Design review of a nanobody against human Toll-like receptor 5

The surface that the binder covered on human Toll-like receptor 5 (TLR5) was a patch of helices and neighboring loops, brought together from distant parts of the chain. The binder was a single-domain antibody (VHH) of 123 residues. All structures and outcomes here were computed predictions, and none was measured in a laboratory.

The target sequence was: YKYDAYLCFSSKDFTWVQNALLKHLDTQYSDQNRFNLCFEERDFVPGENRIANIQDAIWNSRKIVCLVSRHFLRDGWCLEAFSYAQGRCLSDLNSALIMVVVGSLSQYQLMKHQSIRGFVQKQQYLRWPEDLQDVGWFLHKLSQQI

The starting binder was: EVQLVESGGGLVQPGGSLRLSCAASGFTFSSYAMGWFRQAPGQEREFVALISWSGGSTDYSDSAKGRFTISRDNAKNTVYLQMNSLKPEDTGVYFCAAEDYWSPGESSEYDYWGQGTQVTVSS

Positions were numbered sequentially along each chain, without an antibody numbering scheme. Each trial added mutations to the best design so far, called the incumbent. The starting binder had no reliable predicted placement on the target.

Trial 1 changed S to D at position 31 in the binder's CDR1 loop and D to E at position 100 in CDR3. Neither old residue had contacts that could be trusted. Here the pair left predicted binding as poor as before, and it was not kept. An added carboxylate and a longer acidic side chain still gave no dependable pose.

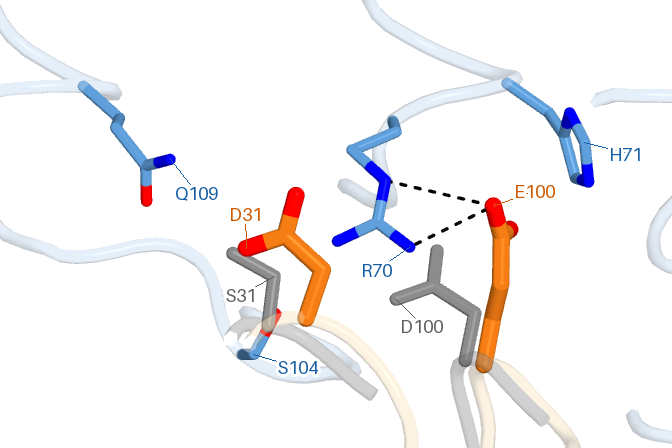
S to D at position 31 and D to E at position 100, with old side chains in gray, new ones in orange, and target R70, H71, S104 and Q109 in blue. Only one of the repeated predictions is pictured each time, with dashes for its possible hydrogen bonds; a bond that most other predictions lack is treated as absent in the text.

Trial 2 combined S to D at position 31 with two CDR3 mutations, P to D at position 104 and S to G at position 108. The old residues had no established partners. Predicted binding strength for this variant seemed level with the incumbent's, and the mutations were dropped. The more acidic and presumably more flexible loops found no clear place on the target.

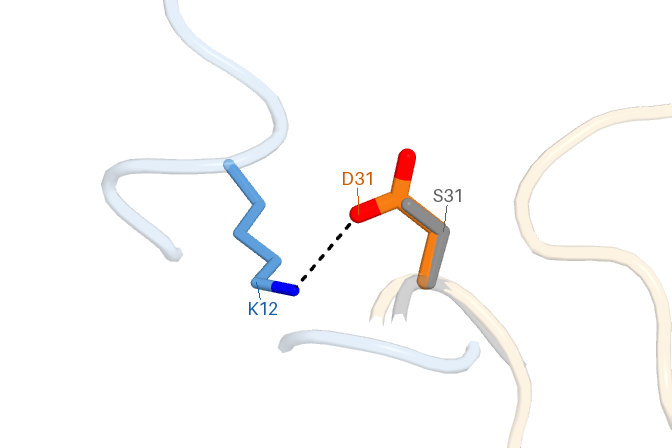
S to D at position 31 with target K12, the old binder laid onto the new pose.

Trial 3 changed S to P at position 107 in CDR3, where the serine had no assignable contact. Taken on its own, the mutation appeared neutral for predicted binding, which remained poor, but the variant became the incumbent and P107 was carried forward. Proline restricts a loop's backbone, yet the pose stayed uncertain and showed no benefit from that.

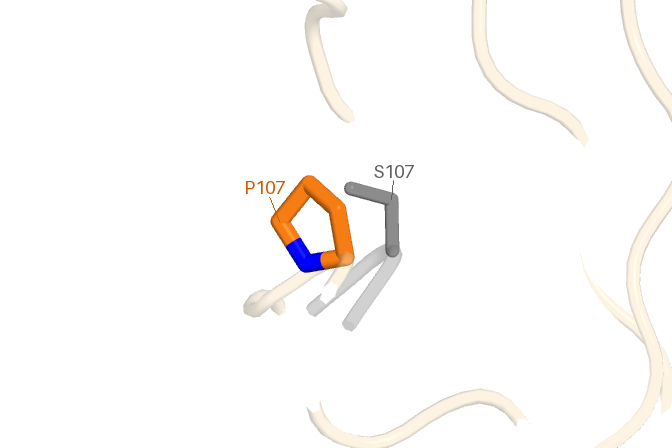
S to P at position 107, with no target residue close enough to be drawn.

Trial 4 changed S to Y at position 57 in CDR2, another serine without a known partner. With this mutation on the binder, predicted binding was flat against the incumbent, which stayed. A large aromatic side chain here was not enough to settle the binder in a pose.

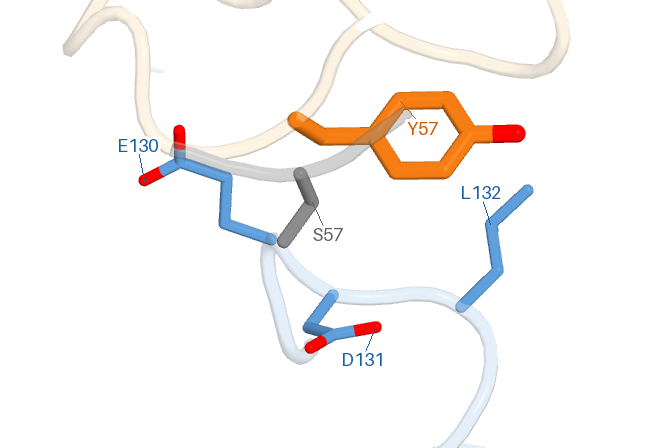
S to Y at position 57, with target E130, D131 and L132.

Trial 5 changed S to D at position 31 and, in CDR3, W to I at position 102, S to Y at position 103 and G to L at position 105. What the old residues touched could not be determined. The computed binding verdict was steady and still poor, so the set was discarded. No trustworthy interface emerged from which to judge the individual mutations.

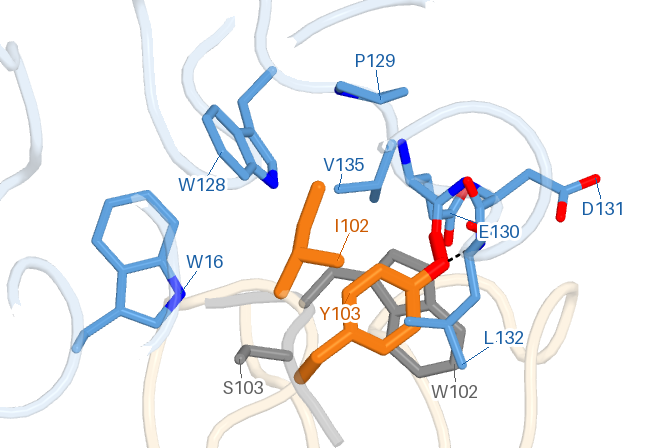
W to I at position 102 and S to Y at position 103, with target residues including W16, W128, E130 and L132.

Trial 6 changed S to Y at position 103 and P to W at position 104, neighbors in CDR3 with no defined contacts. What the two aromatic residues produced was unaltered, poor predicted binding, and neither was retained. The binder's placement remained unresolved.

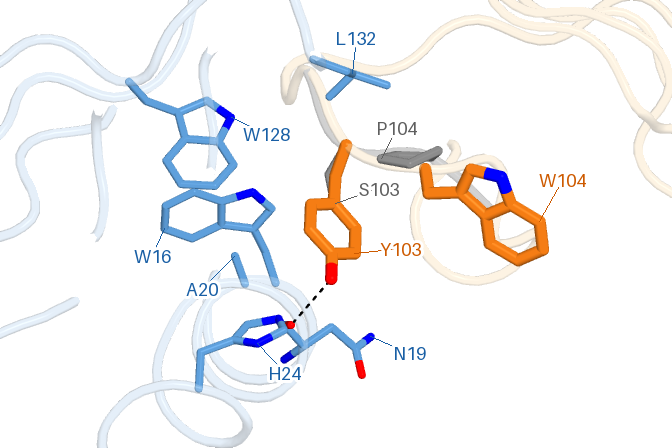
S to Y at position 103 and P to W at position 104, with target W16, N19, A20, H24, W128 and L132.

Trial 7 changed S to D at position 31 in CDR1 and W to I at position 102 in CDR3, where neither old residue had an identifiable partner. Here the pair raised predicted binding by a large margin, and the variant became the incumbent. The binder now took a credible pose. Its D31 lay against target R70, formed a salt bridge with it, and made a backbone hydrogen bond to target S104. Its I102 made a backbone hydrogen bond to target W128 and rested against target E130 and L132.

The aspartate plausibly complemented the arginine's charge, while the smaller isoleucine may have let the CDR3 backbone approach the target loop. Neither mutation was tried alone, so the credit belonged to the pair. Context also mattered, since the same pair had given no reliable pose alongside binder Y103 and L105 in trial 5.

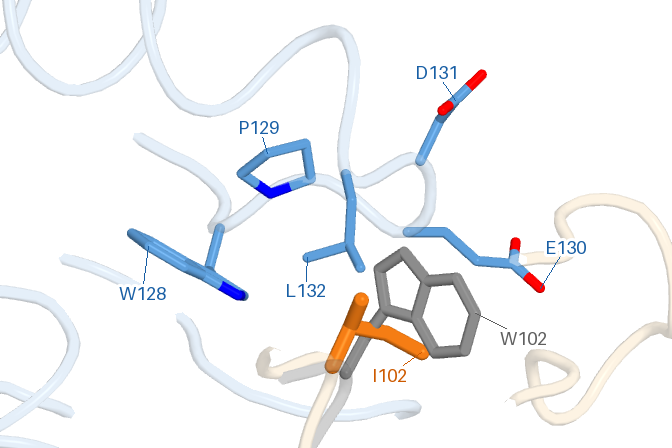
W to I at position 102, with target W128, P129, E130, D131 and L132.

Trial 8 made three CDR3 mutations: E to V at position 99, G to L at position 105 and E to T at position 109. Binder E99 and G105 had no consistent contact, whereas E109 lay against target T15, W16 and N19 and hydrogen bonded to N19. Predicted binding strength for the variant seemed about level with the incumbent's, and it was not adopted. V99 and L105 stayed clear of the target, and the shorter T109 reached only T15. Binder D31 lost its hold on target R70, and binder S57 lost a hydrogen bond to target D131. Binder Y32 and D100 gained contacts with R70, which may have offset the losses.

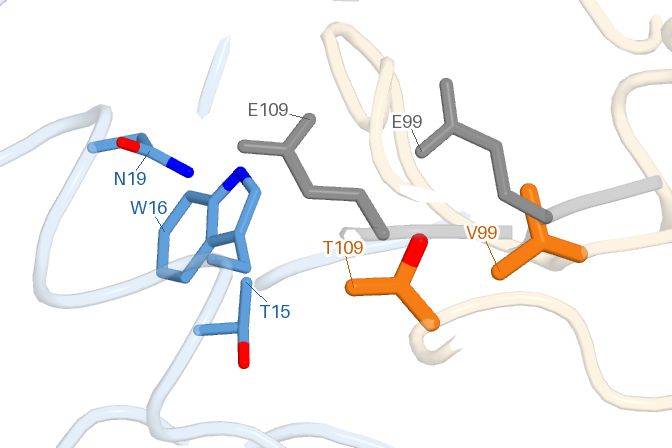
E to T at position 109 and E to V at position 99, with target T15, W16 and N19.

Trial 9 changed W to Q at position 53 in CDR2, along with Y to R at position 101 and S to F at position 103 in CDR3. Binder W53 had covered target G103, S104 and E130, with a hydrogen bond to E130. Binder Y101 had leaned on target D13, W16 and V102, with a hydrogen bond to D13, and binder S103 had only grazed target W16 and L132. Taken together, the mutations appeared to disfavor predicted binding and were rejected.

Q53 touched only target E130. R101 formed a salt bridge with target D13 while staying against W16 and V102, and F103 reached target N19 and A20. Binder D31 gave up target R70 and settled against S104, binder Y32 engaged R70, and binder S52 lost its hydrogen bond to E130. Losing the broad tryptophan face was a plausible cost, although no single mutation could be blamed.

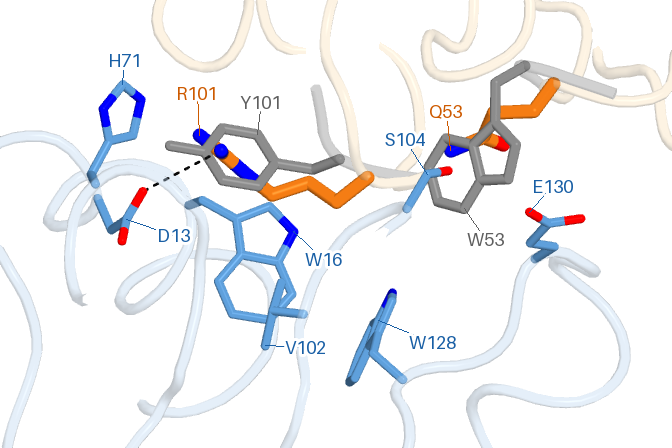
Y to R at position 101 and W to Q at position 53, with target residues including D13, W16, V102, S104 and E130.

Trial 10 changed E to V at position 99 and S to Y at position 103, both in CDR3. The glutamate had no lasting contact, and the serine only brushed target W16 and L132. With these mutations on the binder, predicted binding was up against the incumbent, and both were carried forward. Y103 packed against target W16, N19 and A20 and hydrogen bonded to the backbone of N19, while binder P104 came to rest on target L132. Hydrogen bonds from binder W53, S57 and Y101 to target E130, D131 and D13, respectively, were lost.

The tyrosine probably covered helix surface that serine was too small to reach, with its hydroxyl adding a polar anchor. V99 made no regular contact, but an indirect contribution could not be excluded. The poorly placed variant of trial 5 differed from this one only at positions 99 and 105, a contrast that the contacts did not explain.

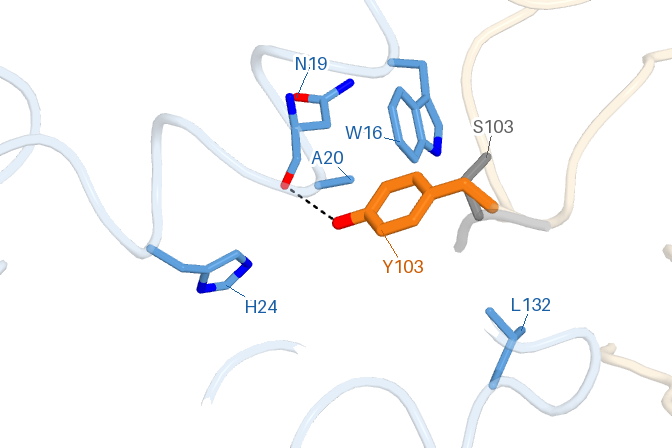
S to Y at position 103, with target W16, N19, A20, H24 and L132.

Trial 11 changed D to E at position 100 in CDR3, where the aspartate formed a salt bridge with target R70. The computed verdict was that binding worsened, and the incumbent stood. E100 left R70 to lie against target H71 and hydrogen bond with it. Binder Y103 lost its contacts with target N19, binder Y101 regained its hydrogen bond to target D13, and binder D31 traded its backbone hydrogen bond to target S104 for another with the same residue. Since the charge was unchanged, the likely cause was the extra methylene, which in this setting carried the carboxylate away from the arginine.

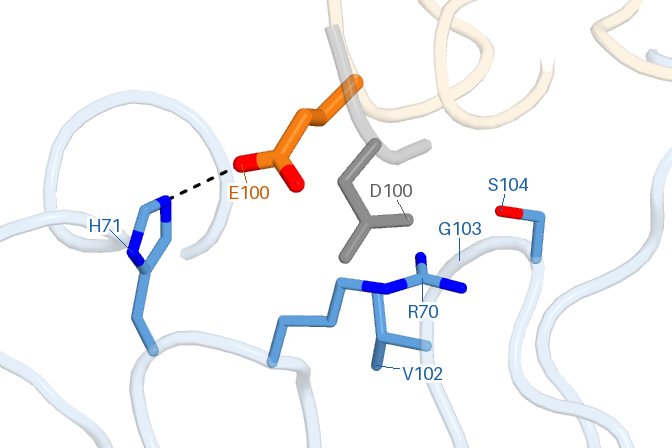
D to E at position 100, with target R70, H71, V102, G103 and S104.

Trial 12 changed D to E at position 100, P to S at position 107 and S to G at position 108. Binder D100 had paired with target R70, P107 had no persistent contact, and S108 had skimmed target T15. What the set produced was essentially unaltered predicted binding, and it was not kept. This time E100 held the R70 salt bridge while also engaging target H71, although it came near the like charge of target D13. S107 and G108 had no stable partners.

Elsewhere, binder L50 and S57 gained contacts with target L132 and D131, respectively, while binder W53 slipped off target G103 and binder Y103 lost its hydrogen bond to target N19. A more flexible loop may have let the longer glutamate keep the salt bridge that it had lost in trial 11.

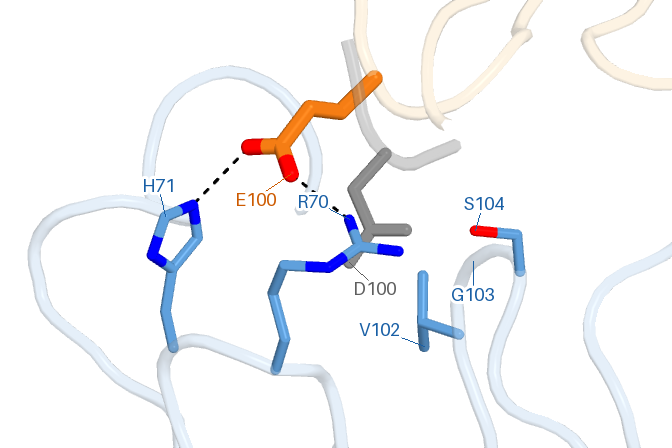
D to E at position 100, shown among target R70, H71, V102, G103 and S104.

Trial 13 changed P to D at position 104 in CDR3, where the proline sat against target L132. Here the mutation lowered predicted binding by a large margin and was discarded. The binder no longer had a reliable pose, so no new contacts could be read. A carboxylate is a poor partner for leucine, and removing the proline may also have loosened the loop that presented binder I102 and Y103.

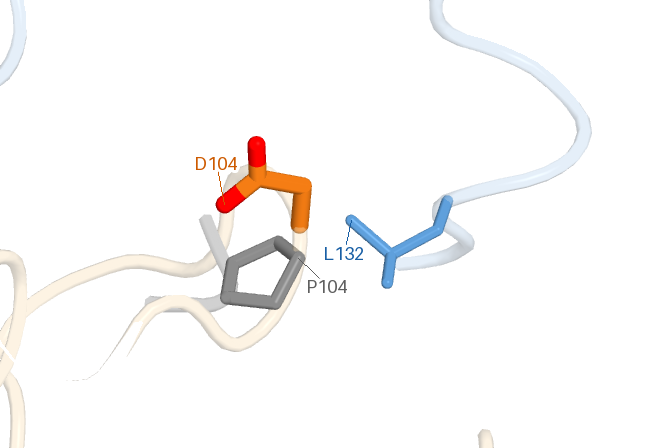
P to D at position 104, with target L132.

Trial 14 changed D to E at position 100 and D to S at position 111, both in CDR3. Binder D100 had its salt bridge with target R70, and binder D111 hydrogen bonded to target H71. Predicted binding strength for the variant seemed lower than for the incumbent, which stayed. E100 hydrogen bonded to H71 but lost R70, and S111 made no sustained contact. Gains by binder D31, L50 and S57 at target S104, L132 and D131 evidently did not compensate. The result fitted a need for the salt bridge from position 100, although the cost of losing D111 was not isolated.

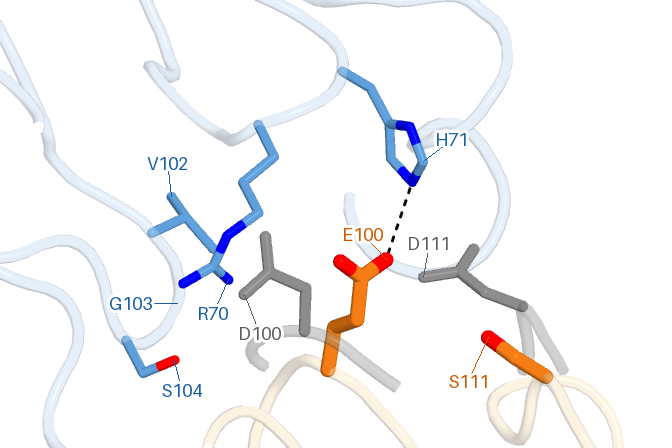
D to E at position 100 and D to S at position 111, with target R70, H71, V102, G103 and S104.

The best design overall came from trial 10. It carried S to D at position 31, E to V at position 99, W to I at position 102, S to Y at position 103 and S to P at position 107. Its predicted binding was far better than that of the starting binder, and its interface was modelled with moderate confidence.

Its sequence was: EVQLVESGGGLVQPGGSLRLSCAASGFTFSDYAMGWFRQAPGQEREFVALISWSGGSTDYSDSAKGRFTISRDNAKNTVYLQMNSLKPEDTGVYFCAAVDYIYPGEPSEYDYWGQGTQVTVSS

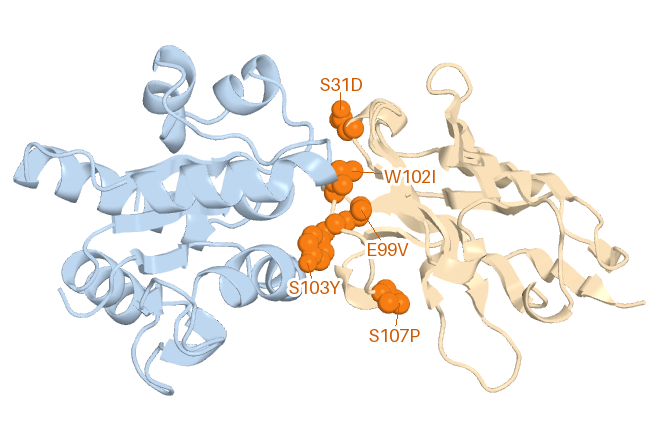
The whole final complex, with the target in pale blue, the binder in pale orange, and side chains that differ from the start as orange spheres.

At target R70 and H71, the predictions favored acidic binder residues: D31 and D100 for the arginine and D111 for the histidine. Around target W128, E130 and L132, they favored compact nonpolar residues, with binder I102 supplying a backbone hydrogen bond and P104 resting on the leucine. CDR2 supported this side through hydrogen bonds from S52 and S54 to target E130, D59 against target L132, and the broad ring of W53 across target G103, S104 and E130. Along the target helix bearing W16, N19 and A20, the favored design offered aromatic Y101 and Y103, with E109 as a polar partner for N19.

The clearest thing to avoid was aspartate in place of binder P104. The predictions also disfavored lengthening binder D100 to glutamate, which was tolerated in the posed binder only alongside mutations expected to loosen CDR3, and they disfavored the combination of Q53, R101 and F103. Overall, they favored acids of suitable reach at the target's basic site, aromatic rings over its helix, and a nonpolar stretch of CDR3 against its L132.